Side-chain replacements in a minibinder against thioredoxin-dependent peroxiredoxin

The target is thioredoxin-dependent peroxiredoxin: MEKKPIEVGEKAPPFTLPDEEQQQVSLDELRGKWVVLYFYPRDDTPGCTTEACEFTEGLTGFEELDAVVLGCSPDGAERHRKFIDKHQLRIRLLTDQDHQVMERYGAWGEKNMYGRKGFGVIRSTVLIDPEGNIAHHWRKVRAAGHAMSVHKRLSALQVGK

The starting minibinder has the sequence: SELDYFSDRELRIIRKAAIMRIRILLYRLDQGGDTEELADKIQEAMELIEEIDAILEERRARQ

In silico complex, binder last:
Amino acid sequence: MEKKPIEVGEKAPPFTLPDEEQQQVSLDELRGKWVVLYFYPRDDTPGCTTEACEFTEGLTGFEELDAVVLGCSPDGAERHRKFIDKHQLRIRLLTDQDHQVMERYGAWGEKNMYGRKGFGVIRSTVLIDPEGNIAHHWRKVRAAGHAMSVHKRLSALQVGK
Amino acid sequence: SELDYFSDRELRIIRKAAIMRIRILLYRLDQGGDTEELADKIQEAMELIEEIDAILEERRARQ
Repeated sequence: MEKKPIEVGEKAPPFTLPDEEQQQVSLDELRGKWVVLYFYPRDDTPGCTTEACEFTEGLTGFEELDAVVLGCSPDGAERHRKFIDKHQLRIRLLTDQDHQVMERYGAWGEKNMYGRKGFGVIRSTVLIDPEGNIAHHWRKVRAAGHAMSVHKRLSALQVGK
Repeated sequence: SELDYFSDRELRIIRKAAIMRIRILLYRLDQGGDTEELADKIQEAMELIEEIDAILEERRARQ
């Protein structure tokens, strides 16, 4: 089973995951739209809050480019709802509790715990085109400024087509 | 993350190590080290501290 990373031009791994309202979100149902799928470690930490808030602030810009934005972490629906309510987030948050989808997207891996070995979520983002193919992959990102970088890349891909 | 399986004591040890790592990385940055590489490492250590603090806070709230 590969730990081969996902690659631009290949079909994105399929998923069906519950959101904060326990509604199932399937990649197949999103065909026809661009999908921004970002992975983050844990609700309501400073970095994850920054990332989610910046995607929320930019959401209209993504919608103008015919894109949906989905965040994904191991947190359950109740924690997602609290996170959304606390910070006035406007994006859907998906639960991947057993990290199976994260593994397929290269977003689960060994973390440096400075003398200890452990696994966790690697902050990353995948851009999936309307045909379900991977258009871009940020394998490891810093939270601040990332949403703007994603929007710029998506805009460039659509213009430079 | 697997951090949820560590005891409070273990988490505090990891947290302290991450803080010391940040101090070393900041010193290297001040000495003209690779800015992007060092910024990535500092961010990584800070994110670990943030997650540990969230776990410890959640545990305290349940007491």

Every structure and binding outcome described here comes from computational prediction rather than measurement.

The first design makes two replacements in helix 2 of the starting binder, which is the initial baseline: Glu36Leu and Glu51Arg. Glu36 forms a salt bridge with target Arg142, while Glu51 lies against target Arg42 and pairs with its charge. The design ranks far worse, and the binder cannot be placed reliably. Removing two acids and bringing a positive charge toward Arg42 probably spoils the charge match.

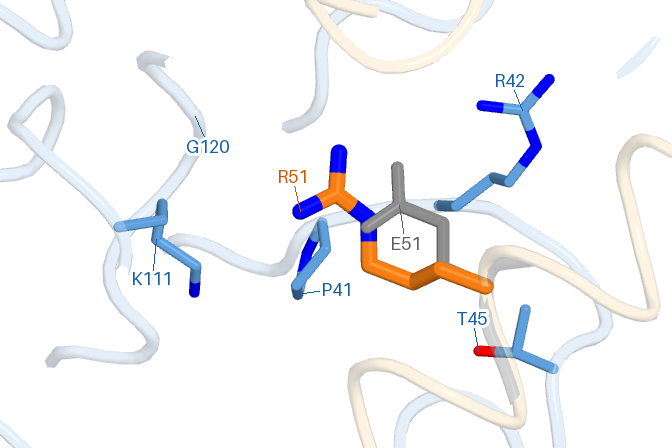
Glu51Arg, overlaid on the baseline pose near target Pro41, Arg42 and Thr45, with the old side chain gray, the new one orange and target residues blue. In every panel, a dashed line is a polar contact in that particular model; a bond that most other predictions lack is treated as absent in the text.

Leu48Lys and Glu58Leu also alter helix 2, where Leu48 rests on target Tyr114 and Glu58 forms salt bridges with target Arg42 and Arg79. Predicted affinity decreases. The binder adopts a different pose, in which neither new residue keeps a stable contact. Lysine may be too polar for a place against an aromatic ring, and leucine cannot pair with arginine's charge.

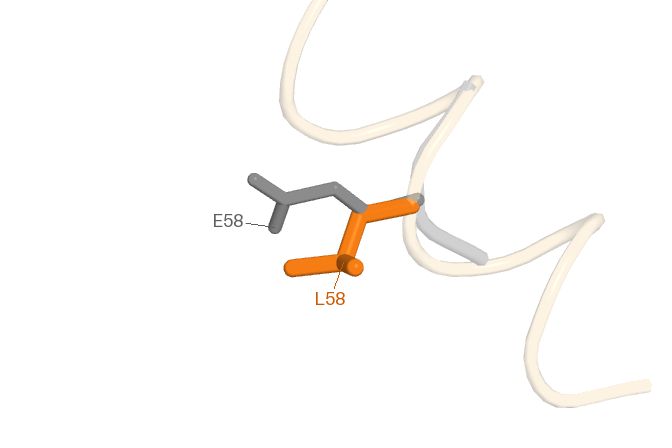
Glu58Leu, with the baseline binder overlaid on the variant's pose.

Asp4Gly and Ile55Met change two partners of target Arg42: Asp4, in the binder's N-terminal loop, makes a salt bridge to it, and Ile55 packs against it from helix 2. The pair is computed to be unfavorable. Gly4 has no lasting contact and Met55 only grazes Arg42. Binder Glu51 also loses its salt bridge, and binder Glu2 loses its packing with target Gly118 and a hydrogen bond to target Phe119, suggesting that these contacts support one another.

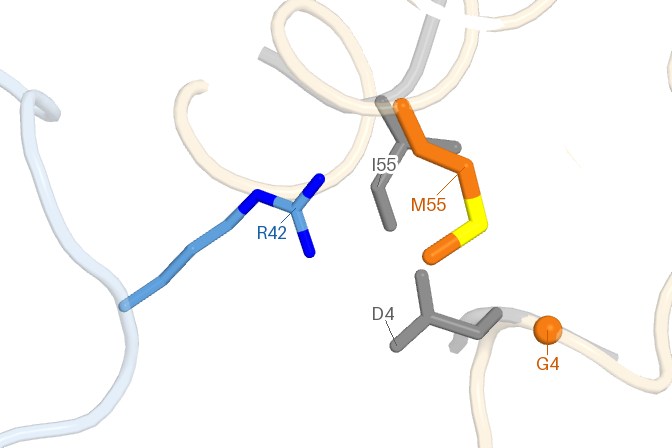
Ile55Met and Asp4Gly beside target Arg42.

The next design combines Ser1Asp with Glu47Asp. At the binder's N-terminus, Ser1 brushes target Trp108, Phe119 and Gly120; in helix 2, Glu47 forms a salt bridge with target Arg123. The combination is predicted to weaken binding greatly. No dependable pose emerges, so the contacts cannot show whether the added charge, the shorter acid or their combination is responsible.

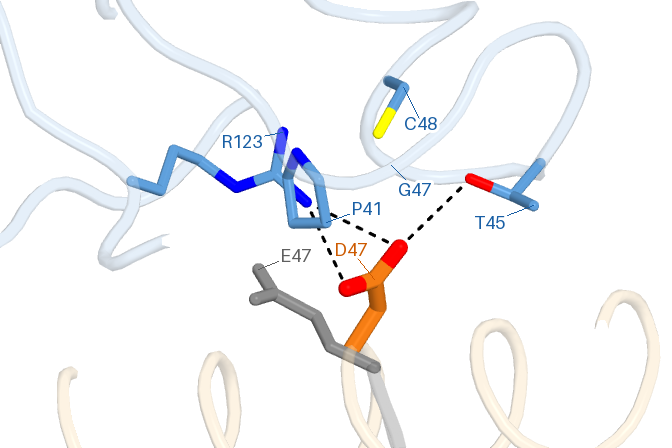
Glu47Asp among target Pro41, Thr45, Gly47, Cys48 and Arg123.

Glu10Asp and Glu51Asp each shorten a binder acid by one methylene group. Glu10, in helix 1, both packs and pairs with target Arg116, as Glu51 does with target Arg42. This design ranks far worse than the baseline and yields no trustworthy pose. Since charge is conserved, the cause may be shorter reach or aspartate's lower preference for helices.

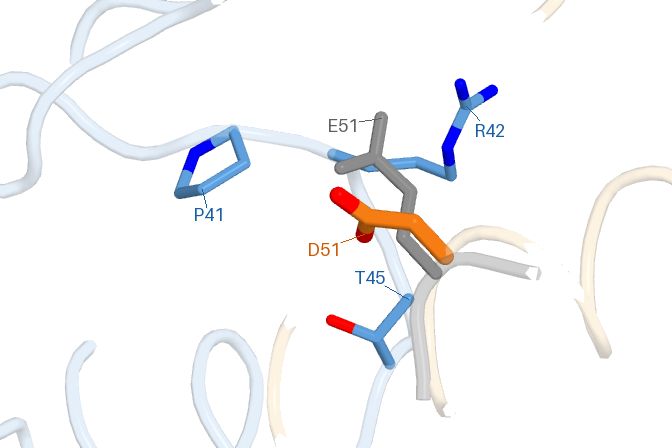
Glu51Asp near target Pro41, Arg42 and Thr45.

Asp4Trp is paired with Glu50Met. Asp4 provides the loop's salt bridge to target Arg42, and Glu50, in helix 2, lies against target Pro46 while hydrogen bonding to the backbone of target Gly47. Predicted affinity decreases sharply, and the binder's position becomes uncertain. Neither hydrophobic side chain can reproduce a carboxylate's polar interactions, which plausibly accounts for the loss.

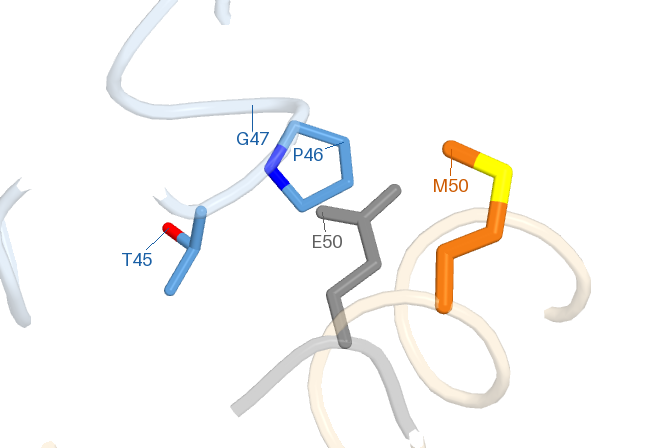
Glu50Met beside target Thr45, Pro46 and Gly47.

Ala39Glu and Glu47Tyr replace a helix 2 alanine that just reaches target Arg142 and the acid that pairs with target Arg123. Together they are predicted to be very harmful, leaving no well-defined complex. A bulky, neutral tyrosine is probably a poor partner for Arg123 here, although a contribution from binder Glu39 cannot be excluded.

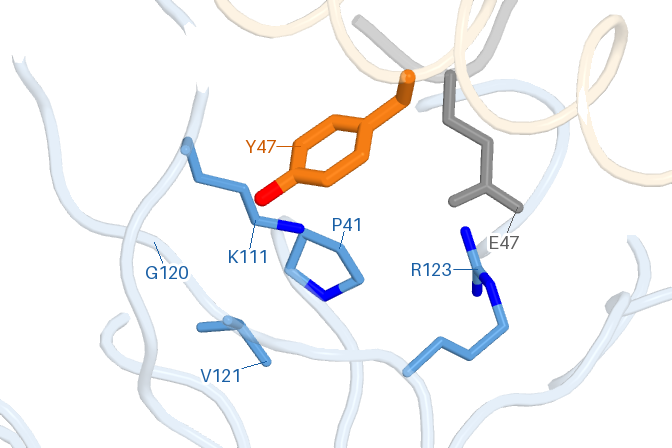
Glu47Tyr with target Pro41, Lys111, Val121 and Arg123.

Glu2Met and Ala54Ser come next. In the binder's loop, Glu2 packs against target Gly118 and Phe119 and hydrogen bonds to the latter's backbone; Ala54, in helix 2, lightly touches target Arg42 and Thr45. The design ranks about the same, and the baseline is kept. Met2 retains the packing and backbone-to-backbone bond with Phe119, and Ser54 gains a hydrogen bond to Arg42. That arginine, however, loses its salt bridge with binder Glu51 and its packing with binder Ile55, so gains and losses may cancel.

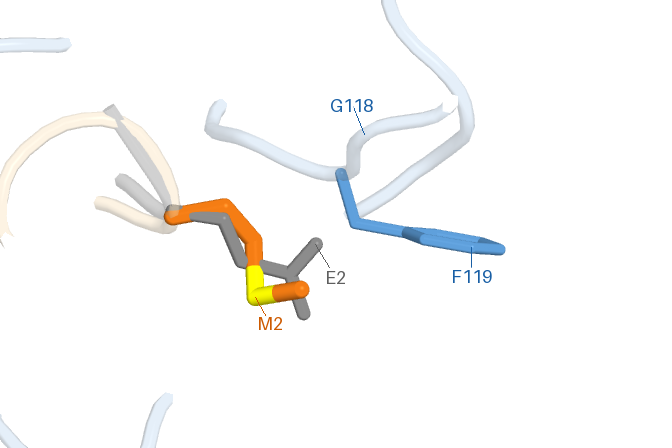
Glu2Met beside target Gly118 and Phe119.

In helix 1, Ala17Arg and Arg21Met both face target Tyr114, which Ala17 scarcely reaches and Arg21 leans against. The pair is predicted to strengthen binding and becomes the baseline. Arg17 packs against Tyr114 and hydrogen bonds to its backbone, while Met21 preserves the existing packing. The longer reach at position 17 is a likely source of the gain, though it is not tested alone.

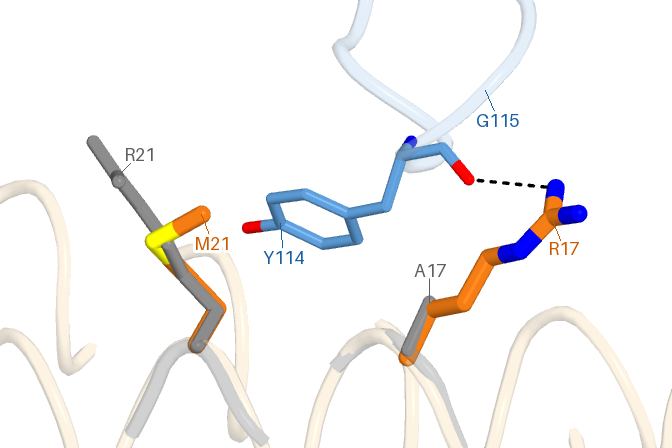
Ala17Arg and Arg21Met with target Tyr114 and Gly115.

On this baseline, Met21Ala trims a side chain lying against target Tyr114, and Lys41Gln neutralizes a helix 2 residue that only skims the same tyrosine. The replacements are predicted to be harmless but offer no clear gain, and are not kept. Ala21 still packs against Tyr114 and Gln41 remains marginal, suggesting that position 21 does not need a long side chain.

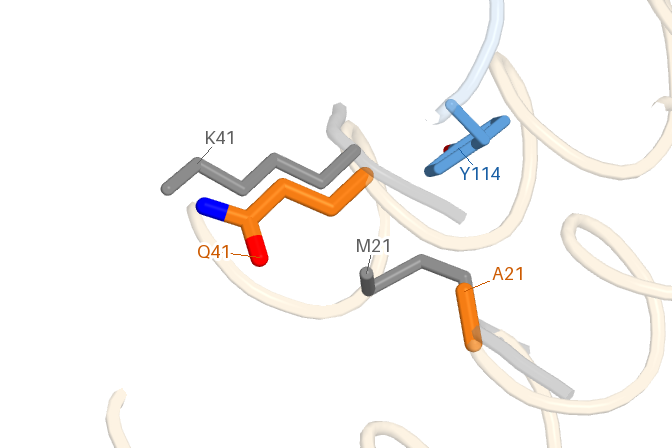
Met21Ala and Lys41Gln around target Tyr114.

Glu44Ala and Ile55Ala reduce two helix 2 side chains to methyl groups. Glu44 lies along target Lys140 in a salt bridge, and Ile55 rests against target Arg42. The result is computed to be strongly unfavorable, with no reliable placement of the binder. Alanine presumably supplies too little in at least one place, lacking both the charge for Lys140 and the bulk to cover Arg42.

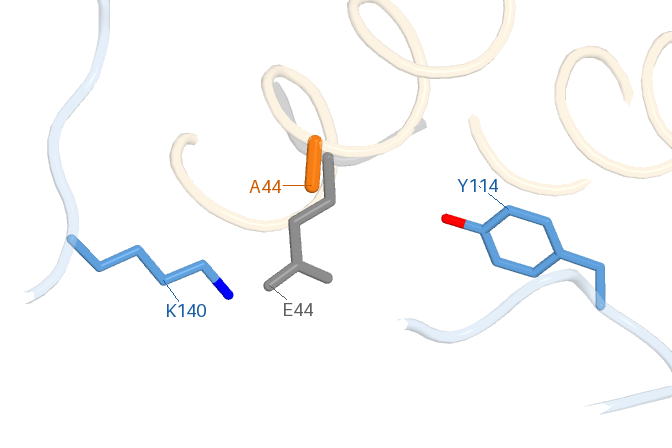
Glu44Ala, overlaid on the baseline pose near target Tyr114 and Lys140.

Glu47Asp returns, now with Ile49Val. Glu47 pairs with target Arg123, whereas Ile49, also in helix 2, has no consistent contact with the target. The design ranks better, and both replacements enter the baseline. Asp47 keeps the salt bridge and Val49 stays out of the interface, so the contacts do not explain the gain. Aspartate is evidently acceptable here, and its earlier result may reflect Ser1Asp or the different background.

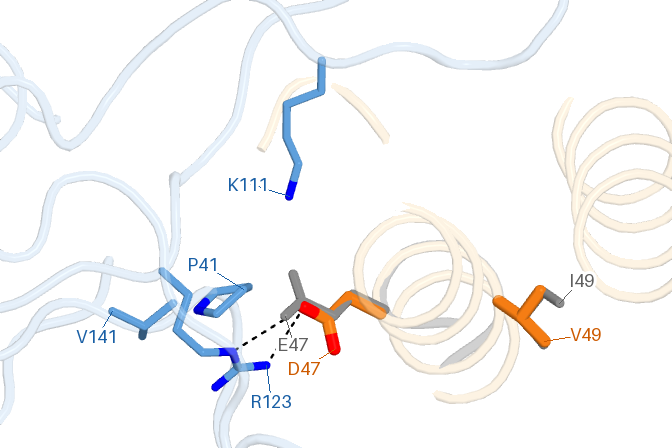
Glu47Asp and Ile49Val with target Pro41, Lys111, Arg123 and Val141.

Gln43Glu and Glu44Asp alter neighbors in helix 2, where Gln43 packs against target Arg142 and Glu44 packs and pairs with target Lys140. Predicted affinity increases, and both are carried forward. Glu43 keeps the Arg142 contact and adds a salt bridge to target Arg123 and a hydrogen bond to the backbone of target Ala143. Asp44 still pairs with Lys140, and binder Glu50 now also packs against target Thr45. An extra carboxylate in this basic patch probably helps, although the two effects cannot be separated.

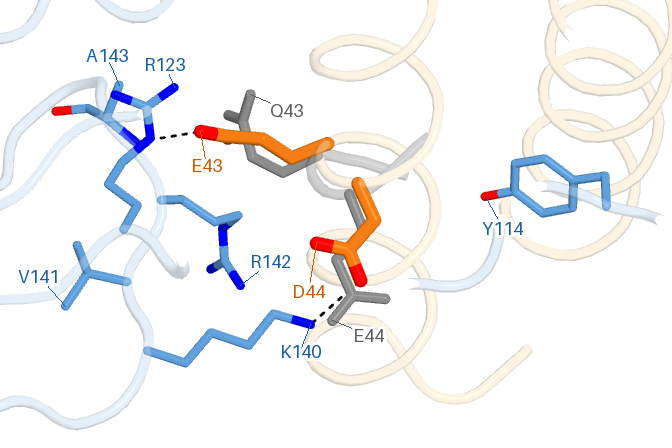
Gln43Glu and Glu44Asp with target Arg123, Lys140, Arg142 and Ala143.

Lys41Glu reverses a binder charge at the edge of target Tyr114, and Glu58Asp shortens the acid that pairs with target Arg79. Predicted affinity is essentially unchanged, so the baseline stands. Glu41 makes only a glancing contact and Asp58 keeps the salt bridge, which may be why the replacements matter little.

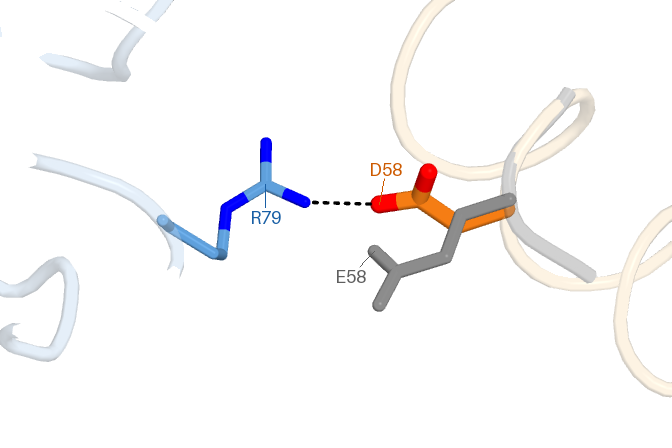
Glu58Asp beside target Arg79.

Glu2Ile and Lys41Val introduce two β-branched residues. Glu2 holds the binder's loop against target Gly118 and Phe119, while Lys41 hardly meets target Tyr114. The design ranks far worse and has no dependable pose. Lost charge alone is an unlikely cause, since designs with Met2 or Gln41 are tolerated. Branching might instead hinder the loop's backbone pairing or destabilize helix 2.

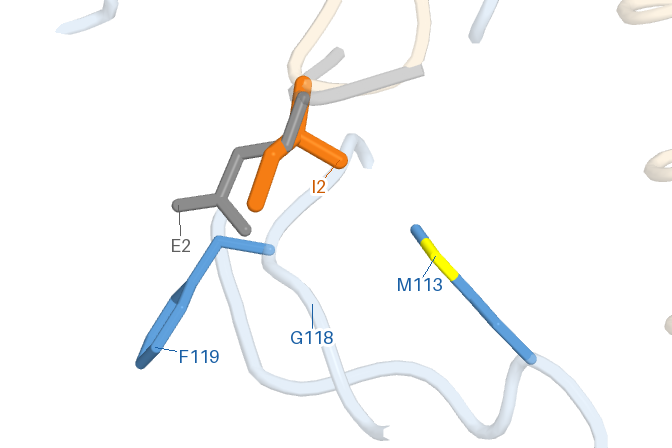
Glu2Ile, overlaid on the baseline pose near target Met113, Gly118 and Phe119.

Arg17Ile and Glu50Lys replace two binder residues that hydrogen bond to the target backbone, at Tyr114 and Gly47 respectively. Arg17 also packs against that tyrosine, and Glu50 against target Thr45 and Pro46. The pair is predicted to weaken binding severely, and the arrangement of the complex is unresolved. Both bonds are probably forfeited, because an isoleucine side chain cannot donate a hydrogen bond and a charged lysine cannot accept one.

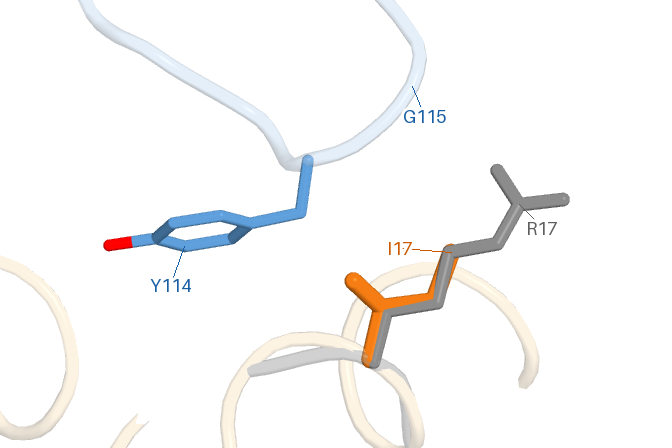
Arg17Ile, overlaid on the baseline pose near target Tyr114 and Gly115.

With Glu36Met and Glu50Tyr, neutral residues replace the acid paired with target Arg142 and the acid lying across target Thr45, Pro46 and Gly47. This is computed to be highly unfavorable. Met36 merely brushes Arg142, and Tyr50 packs against Thr45 and Pro46 without bonding to Gly47. Binder Glu43 also loses its salt bridge to target Arg123. Packing alone apparently cannot make up for these polar interactions.

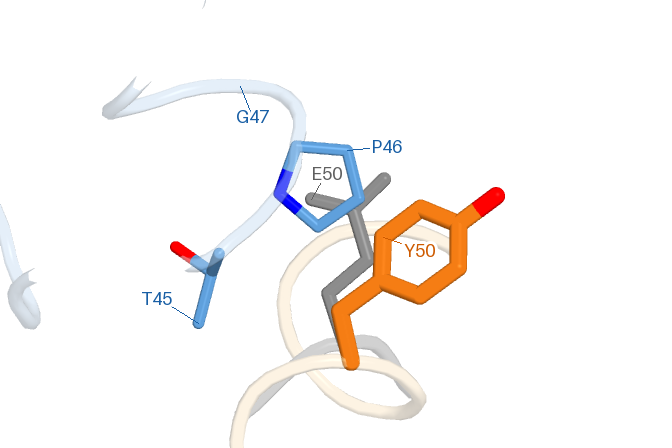
Glu50Tyr beside target Thr45, Pro46 and Gly47.

Glu51Gly and Glu58Ser exchange the binder's salt-bridge partners of target Arg42 and Arg79 for small residues. Predicted affinity decreases steeply, and no pose can be assigned with confidence. Lost charge pairing is a likely cause, and glycine may also loosen helix 2.

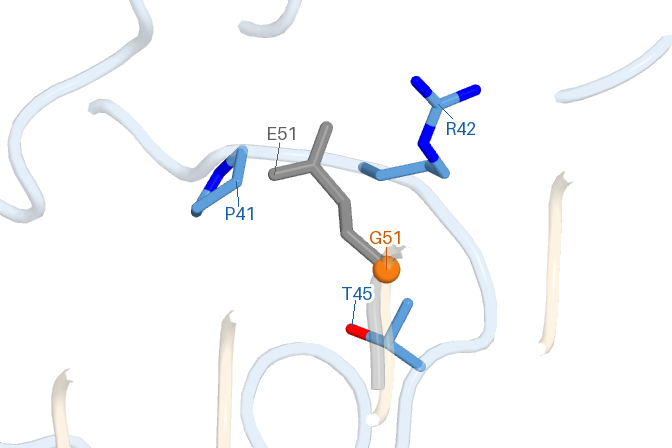
Glu51Gly, overlaid on the baseline pose near target Pro41, Arg42 and Thr45.

Ser1Trp accompanies Glu50Leu. Ser1 is in faint contact with target Arg42, Trp108, Phe119 and Gly120, and Glu50 rests on target Thr45 and Pro46 while bonding to Gly47. The replacements are predicted to be very harmful, and the binder finds no reliable position. Leucine cannot make the hydrogen bond, and tryptophan may crowd the N-terminus.

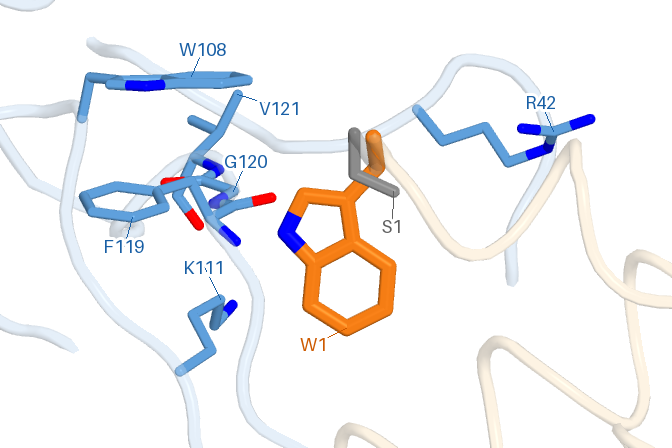
Ser1Trp among target Arg42, Trp108, Phe119 and Gly120.

The best design overall carries Ala17Arg, Arg21Met, Gln43Glu, Glu44Asp, Glu47Asp and Ile49Val. It ranks far better than the starting binder, and its interface is predicted with confidence.

Its sequence is: SELDYFSDRELRIIRKRAIMMIRILLYRLDQGGDTEELADKIEDAMDLVEEIDAILEERRARQ

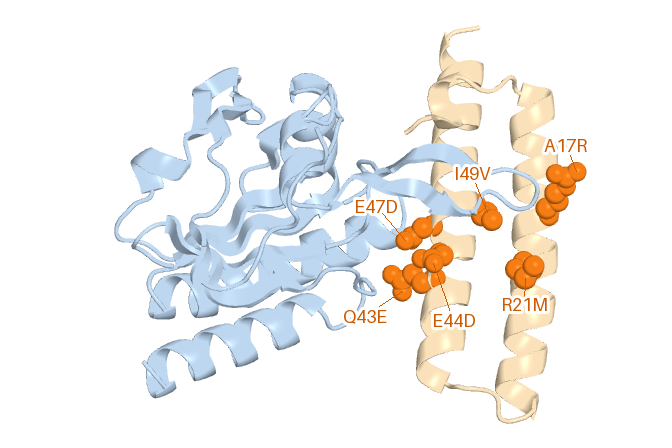
The whole final complex, with the target pale blue, the binder pale orange and side chains that differ from the start shown as orange spheres.

For this target, the predictions favor an acidic face along binder helix 2. Glu36 and Asp40 pair with target Arg142, Glu43 and Asp47 with target Arg123, Asp44 with target Lys140, Glu51 with target Arg42, and Glu58 with target Arg79. Outside that helix, binder Asp4 and Glu10 pair with target Arg42 and Arg116. Either acid can serve at binder positions 44, 47 and 58. Glutamate appears preferable at 51 and at 50, which bonds to the backbone of target Gly47: every design replacing either ranks far worse, though always with a second replacement.

The predictions also favor largely nonpolar packing around two target residues, with binder Ala18, Met21, Ala45 and Leu48 surrounding Tyr114, and binder Leu3, Phe6 and Ile14 covering Met113. Arginine at binder position 17 adds a bond to the Tyr114 backbone, while position 21 tolerates alanine. Binder Ile55 is best kept against target Arg42, and binder position 2 pairs with the backbone of target Phe119 as either glutamate or methionine. Judging from paired replacements, the predictions argue against neutralizing or reversing the salt-bridging acids, placing a charge at binder position 48, replacing Ser1 with aspartate or tryptophan, and introducing β-branched residues at positions 2 and 41 together.